Designing an antibody Fv against the Prp protease of Mycoplasma genitalium

The target is the ribosomal processing cysteine protease Prp: MIKINISQNFLVAKGHALFAEKGKDIVCAAISGIIFGGVAWFEPDKIEFTENKLVPSIALKLIDPTPNVAVAFSVITVQLKAIANSYPNHIVINEESYE

The starting antibody is: VH: EVQLVESGGGLVQPGGSLRLSCAASGFTFSDYIMNWVRQAPGKGLEWVGEILSKLFRATTHYAESVKGRFTISRDDSKNSLYLQMNSLKTEDTAVYYCARELYDQGKDDDEELEEGPWGQGTTVTVSS VL: DIVMTQTPLSLSVTPGQPASISCKSSQSLLASDGKSALNWVLQKPGQSPQRLIYEASKRFSGVPDRFSGSGSGTDFTLKISRVEAEDVGVYYCMQTYADPTFGQGTKLEIK

Numbering runs sequentially along each chain. Antibody residues are marked heavy or light; unmarked residues belong to Prp. All structures here are computed, and every effect comes from a model's rating of the interface, not from measurement.

The site centres on the strands of Prp. In the starting complex, heavy F56 of CDR-H2 lies across V12, T50 to N52 and S57 to A59, with heavy R57 beside it on F10 and V12. Heavy E50 forms a salt bridge with K14, and light D99 another with K3. CDR-H3 meets the loop carrying L54 and V55, while CDR-L1 and CDR-L3 gather around the helical H16. Each variant is built on, and compared with, the best design so far, called the incumbent.

1. What happens with heavy T59N in CDR-H2, light A37E in CDR-L1 and light Y97H in CDR-L3? Prediction: affinity falls sharply, and the starting design stays. Heavy T59 normally rests on N5, and both light residues on H16. The variant cannot be placed reliably, so its contacts are unknown. More polar surroundings may suit H16 poorly, but no single replacement can be blamed.

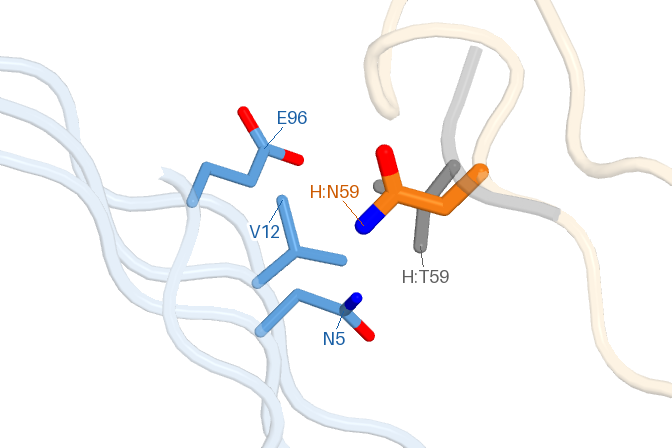
Heavy T59N near N5, V12 and E96, with the old side chain gray, the new one orange and target residues blue. Each close-up shows one of several predicted models, with close polar atoms joined by dashes; the discussion ignores those that don't recur across predictions.

2. Does lengthening an acid in CDR-H3, through heavy D104E, matter? Prediction: affinity falls slightly. The aspartate leans on L54, whereas the glutamate lies against N52 and hydrogen-bonds to it through its own backbone. Despite a new salt bridge between heavy R57 and E99, the exchange seems a little unfavorable, perhaps because light A31 leaves H16 and heavy H61 loses its hydrogen bond to N5.

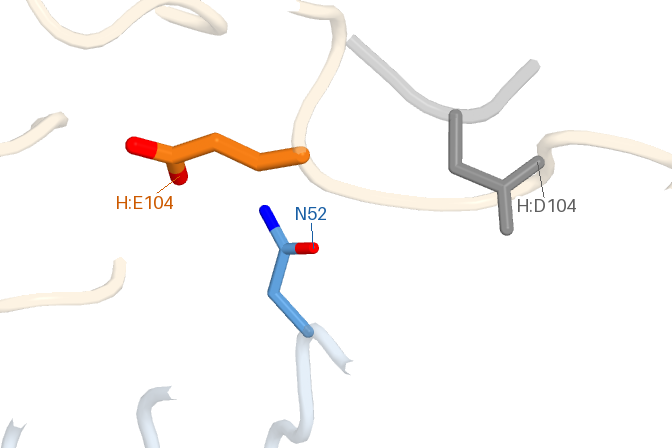
Heavy D104E beside N52, with the old binder overlaid on the new pose.

3. What about heavy R57A, heavy L102P and light D99N together? Prediction: a large fall in affinity. The replacements remove the side chain covering F10 and V12, the CDR-H3 leucine on L54 and the charge paired with K3. No dependable complex emerges, leaving open which loss matters most.

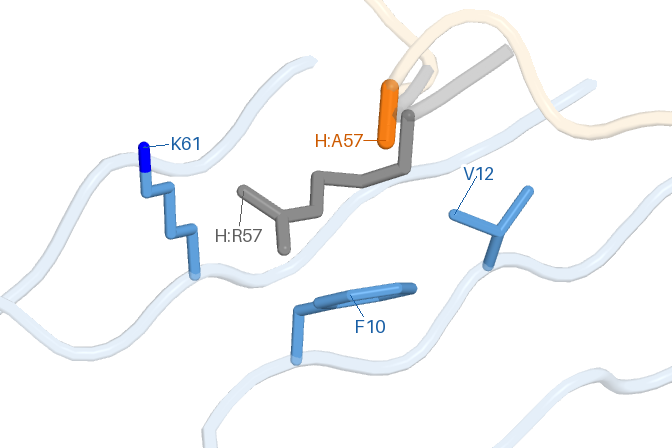
Heavy R57A with F10, V12 and K61.

4. And if heavy L102P comes with heavy Y103N and, in CDR-L2, light F60Y? Prediction: affinity is about level, and the incumbent stays. Proline only grazes L54, where leucine sat firmly. Heavy 103 remains at the edge of L54, and light 60 has no lasting contact either way. Since the proline is tolerated here, suspicion for variant 3 shifts toward its companions.

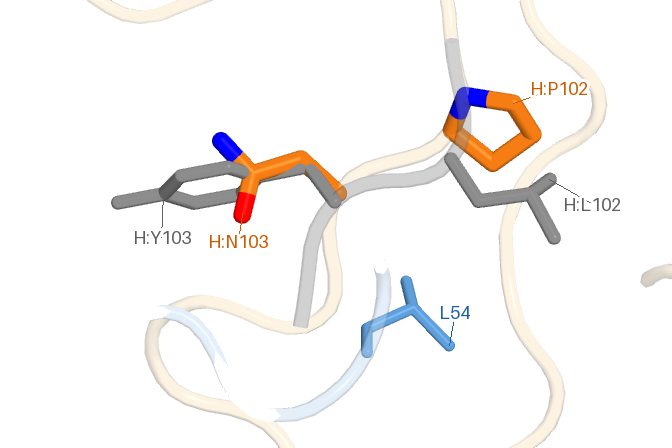
Heavy L102P and heavy Y103N beside L54.

5. How does the design respond to heavy I33E in CDR-H1 with heavy L55A in CDR-H2? Prediction: affinity rises, and both replacements carry forward. Heavy 33 trades a nonpolar contact with V55 for a salt bridge to K14, so that this lysine now has acidic partners in both heavy E33 and heavy E50. Alanine still reaches T50 as leucine did, and the backbone of heavy L102 gains a hydrogen bond to N52. The added charge pairing is a plausible cause, although the replacements are not tested separately.

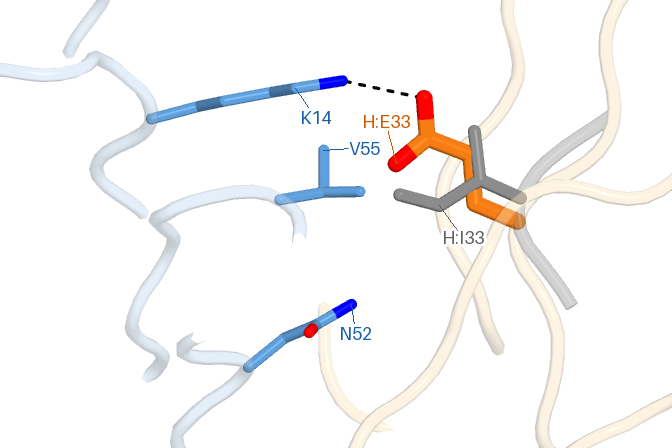
Heavy I33E among K14, N52 and V55.

6. What does heavy E101M do in CDR-H3? Prediction: affinity falls. Glutamate lies against V55, while methionine finds no stable partner. In CDR-H2, heavy L52 leaves K14, and heavy F56 shifts from V12 and E51 toward N52. With changes this scattered, the contacts do not single out a cause.

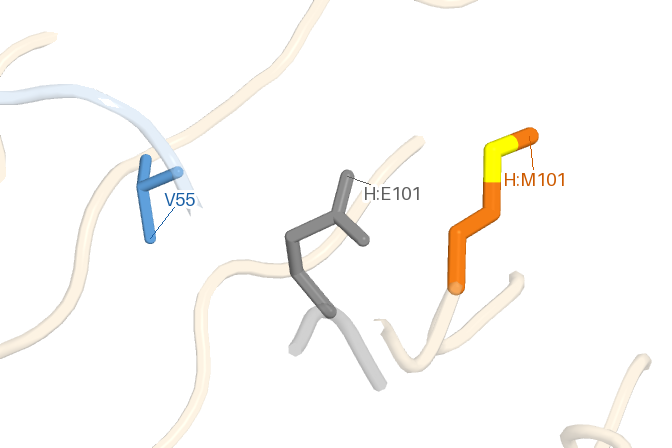
Heavy E101M next to V55.

7. Where do heavy E33I, heavy R57F and heavy Y103R lead? Prediction: affinity probably falls. The restored isoleucine returns to V55 at the expense of the K14 salt bridge. Phenylalanine covers F10 and V12, as arginine did, and adds K61, while heavy 103 leaves N52 and merely brushes L54. The lost bridge may outweigh the added packing.

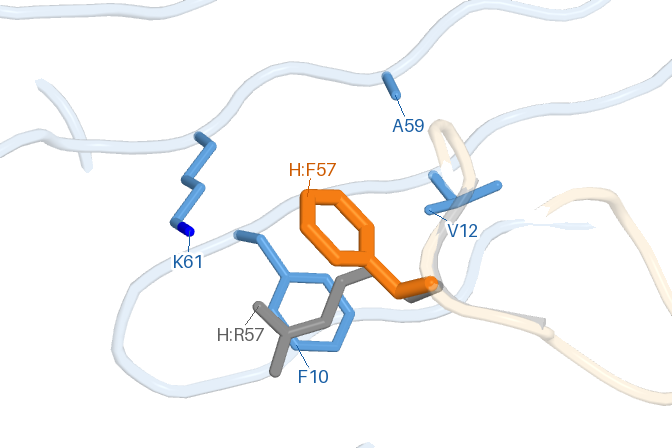
Heavy R57F with F10, V12, A59 and K61.

8. What if only heavy E33I and heavy Y103R are made? Prediction: affinity falls. Again heavy 33 exchanges K14 for V55, and heavy R103 only skims N52 and L54. The fall therefore needs no help from heavy R57F. It fits a useful role for the K14 bridge, though the new arginine could share the blame.

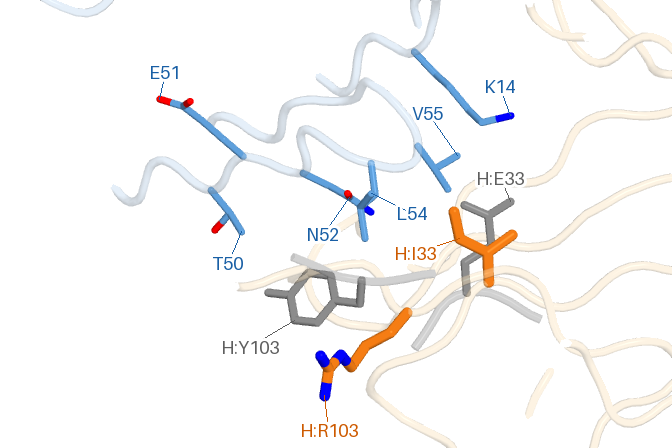
Heavy Y103R and heavy E33I with K14, N52, L54 and V55.

9. How does heavy Y103D fare alongside light A31Y in CDR-L1? Prediction: little change in affinity, and neither is kept. Aspartate has only a fleeting hold on N52, where tyrosine was seated. The new light-chain ring reaches F19 and P56 instead of alanine's partner H16, and light T96 loses its backbone hydrogen bond to H16. Gains and losses may roughly cancel.

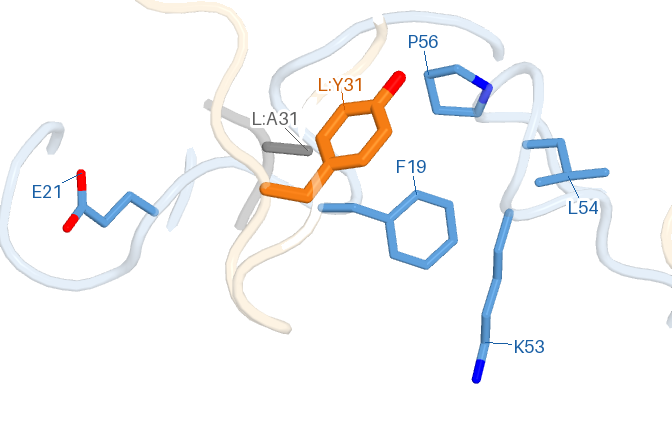
Light A31Y near F19, E21, K53, L54 and P56, with the old binder superimposed on the new pose.

10. Is neutralizing a CDR-L1 acid, by light D33N, of any consequence? Prediction: affinity falls. The aspartate scarcely reaches F19, and the asparagine makes no persistent contact, so local contacts do not explain this. The effect may be indirect, since the heavy chain loses packing on K14, V12 and V55.

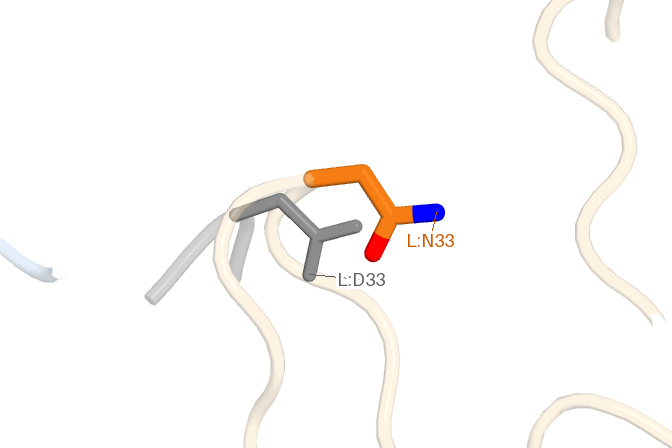
Light D33N, with the old binder overlaid on the new pose and no target residue close enough to draw.

11. What comes of three methionines, heavy E101M, heavy D104M and light Y97M? Prediction: a fall in affinity. Heavy 101 again lets go of V55, while heavy 104 stays on L54. Light 97 gives up its ring contact with H16 and forms a backbone hydrogen bond with M1. Heavy E101M is already unfavorable alone, and its companions do not rescue it.

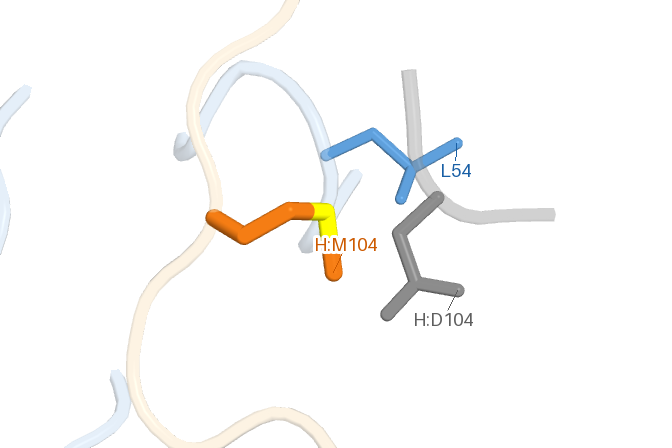
Heavy D104M beside L54, with the old binder superimposed on the new pose.

12. What follows from exchanging two rings, with heavy F56V and light Y97H? Prediction: affinity falls steeply. No trustworthy binding arrangement is found. Valine is probably too small to span the strand surface that phenylalanine covers, including V12, T50 and S57 to A59. However, light Y97H, at the H16 contact, also appears in variant 1, so either replacement could be responsible.

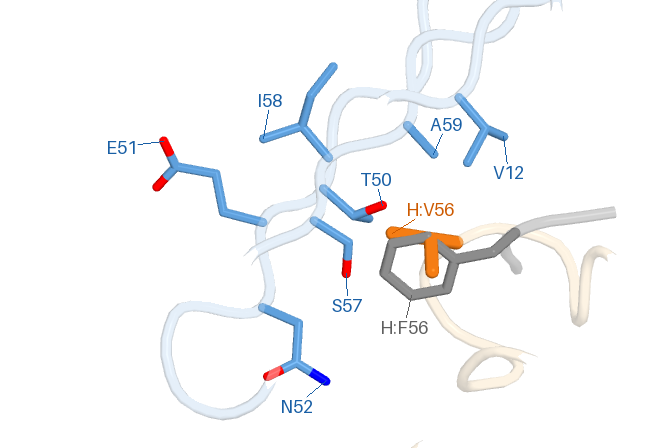
Heavy F56V against V12, T50 to N52 and S57 to A59.

13. What is the effect of heavy L113A, further along CDR-H3? Prediction: affinity falls. Leucine reaches L54, and the shorter alanine holds no target contact. The salt bridge from heavy E33 to K14 also disappears, as does heavy L52's contact there, suggesting that this leucine helps seat more of the interface than it touches.

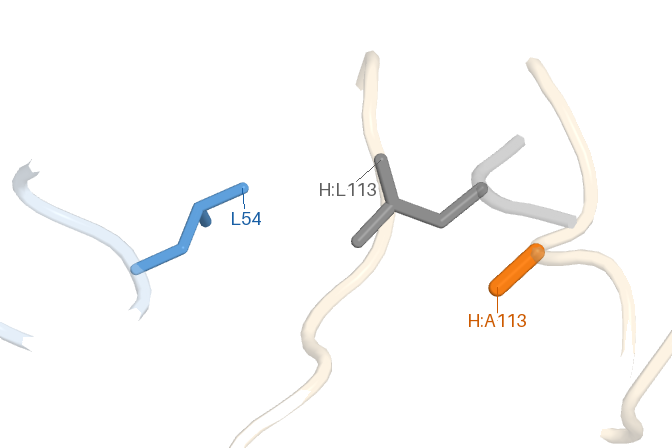
Heavy L113A near L54.

14. Does light S32A, which removes a CDR-L1 hydroxyl, make a difference? Prediction: affinity holds roughly steady, and serine stays. Alanine keeps the contact with A20, adds A17 and C28, and makes backbone hydrogen bonds with H16 and E21. Heavy L102 meanwhile loses its bond to N52. Extra contacts evidently need not raise predicted affinity.

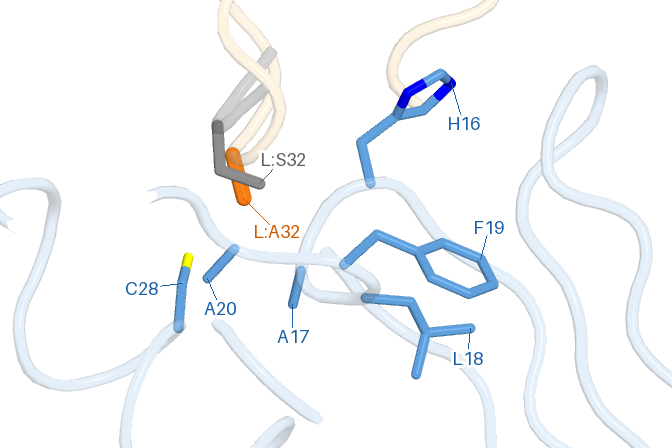
Light S32A with H16 to A20 and C28.

15. What about heavy A55T, light S32R and light D99E? Prediction: essentially unchanged affinity, so the incumbent remains. Threonine keeps the T50 contact, arginine moves from serine's partner A20 to F19 and K53, and glutamate preserves the K3 salt bridge. These positions appear accommodating, although here light 99 changes only in length and retains its charge.

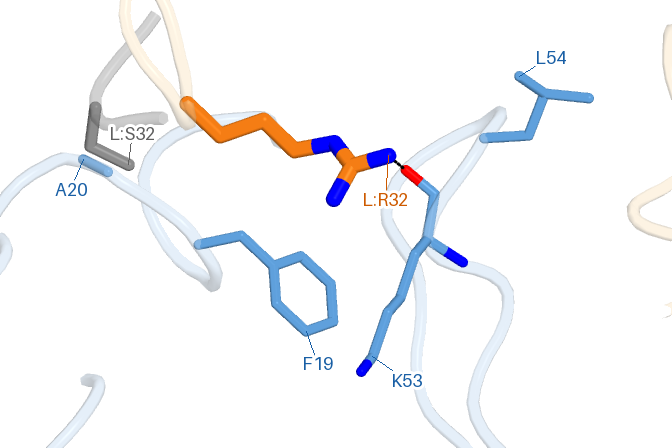
Light S32R near F19, A20, K53 and L54, with the old binder overlaid on the new pose.

16. How do heavy L52Q in CDR-H2 and heavy L113W in CDR-H3 compare with the leucines? Prediction: affinity falls. Glutamine hydrogen-bonds to S57 instead of lying along K14, and tryptophan fails to hold L54. Neither a smaller nor a larger residue at heavy 113 has kept that contact, which suggests that shape matters, though poorer packing around K14 could also explain this result.

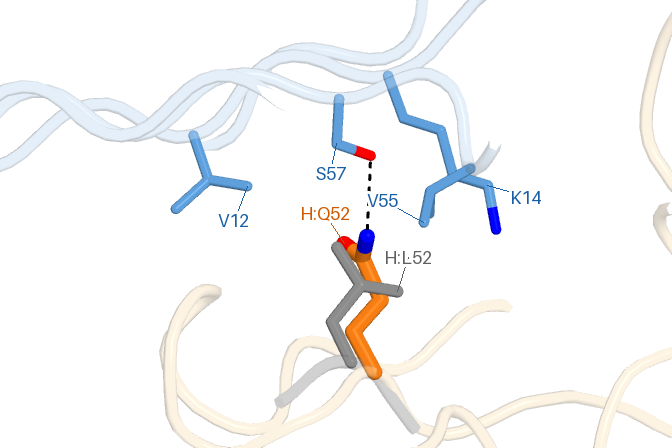
Heavy L52Q among V12, K14, V55 and S57.

17. What does heavy R57V do on its own? Prediction: affinity rises, making this variant the incumbent. Arginine covers F10 and V12 but puts a positive charge near K61. Valine keeps both nonpolar contacts and settles against K61, which now hydrogen-bonds to the backbone of heavy A55. The likely benefit is relief of repulsion with the packing preserved, something alanine in variant 3 may have been too small to offer.

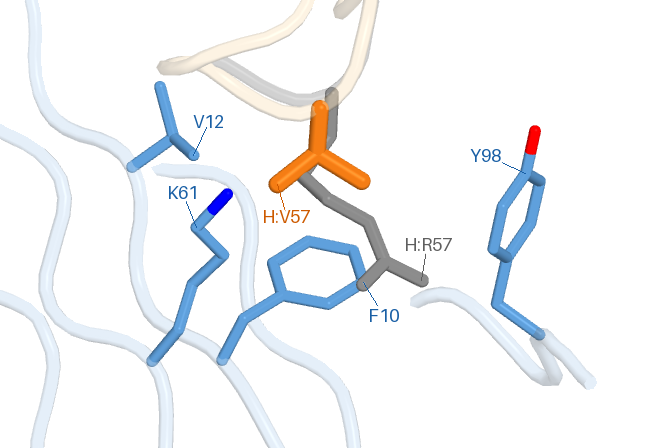
Heavy R57V with F10, V12, K61 and Y98.

18. What happens with heavy F56Y, heavy V57F and, in CDR-L3, light T96D? Prediction: affinity falls a long way. Tyrosine retains most of phenylalanine's contacts and hydrogen-bonds to the N52 backbone. Heavy 57 still covers F10, V12 and K61, and light 96 keeps its backbone bond to H16. Heavy A55 loses its bond to K61 and heavy L52 leaves K14. Crowding in CDR-H2 or the new charge may be costly, but the contacts hardly account for so large a fall.

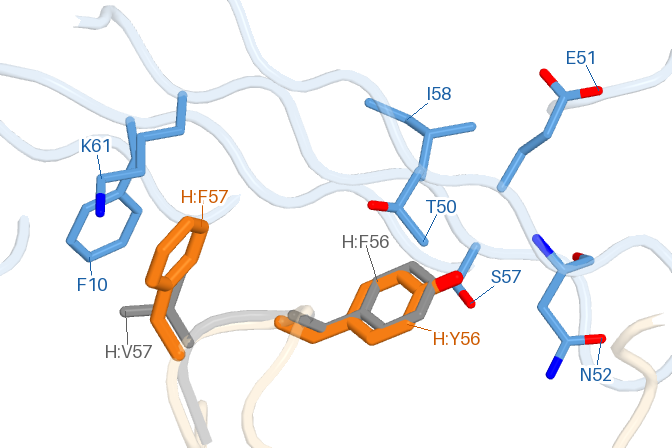
Heavy F56Y and heavy V57F with F10, T50 to N52, S57, I58 and K61.

19. How does CDR-H3 take heavy E101I, heavy L102P and heavy E115G? Prediction: affinity rises slightly, and all three carry forward. Isoleucine loses glutamate's contact with V55, proline stays on the fringe of L54 and V55, and heavy 115 has no regular partner before or after. Heavy Q105, however, now rests on V55 and bonds to N52 through its backbone, while some packing on V12, K61 and L54 is lost. The loop may settle differently, but no one replacement can take the credit.

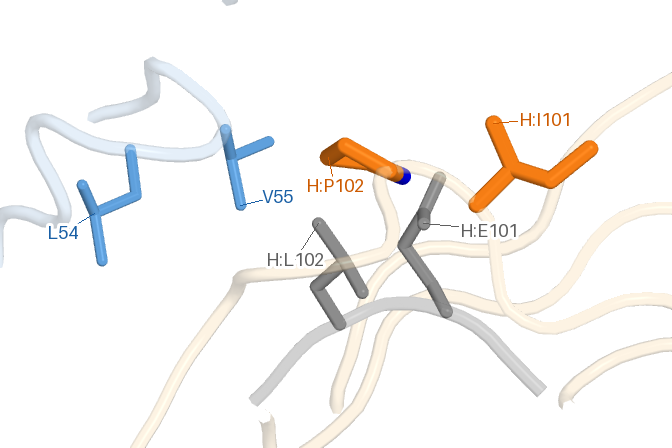
Heavy L102P and heavy E101I near L54 and V55, with the old binder superimposed on the new pose.

Variant 19 is the best design overall, with a confidently modelled interface and predicted affinity far above that of the start. It carries heavy I33E, heavy L55A, heavy R57V, heavy E101I, heavy L102P and heavy E115G, with the light chain unchanged.

Its sequence is: VH: EVQLVESGGGLVQPGGSLRLSCAASGFTFSDYEMNWVRQAPGKGLEWVGEILSKAFVATTHYAESVKGRFTISRDDSKNSLYLQMNSLKTEDTAVYYCARIPYDQGKDDDEELEGGPWGQGTTVTVSS VL: DIVMTQTPLSLSVTPGQPASISCKSSQSLLASDGKSALNWVLQKPGQSPQRLIYEASKRFSGVPDRFSGSGSGTDFTLKISRVEAEDVGVYYCMQTYADPTFGQGTKLEIK

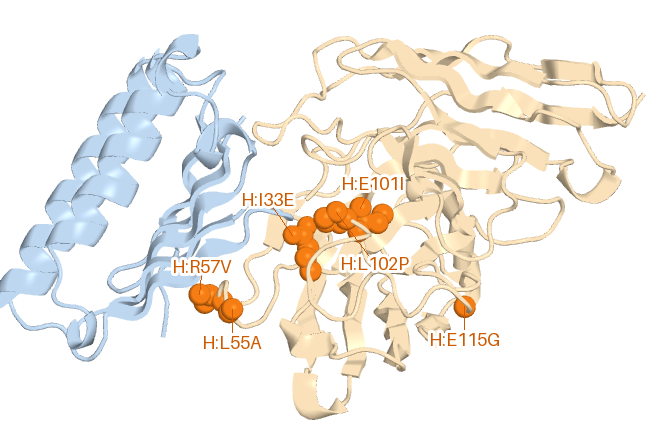
The whole final complex, with Prp pale blue, the antibody pale orange and side chains that differ from the start as orange spheres.

What, then, does Prp want from a binder? The predictions favor acids facing its strand lysines: heavy E33 and heavy E50 at K14, with heavy L52 alongside, and aspartate or glutamate at light 99 for K3. They favor a compact, uncharged, nonpolar residue at heavy 57, over F10 and V12 and next to K61, the one gain traced to a single replacement. They also favor keeping heavy F56 across the strands and light Y97 on H16, although both are changed only in combination. Near L54 and V55, leucine is preferred at heavy 113. Heavy 55, light 31 and light 32 appear more permissive.

The predictions argue against a positive charge beside K61, against giving up the acids or packing around K14, and against heavy E101M or light D33N. They give no reason to pursue contacts for their own sake: matching charge while preserving the nonpolar fit appears to count for more.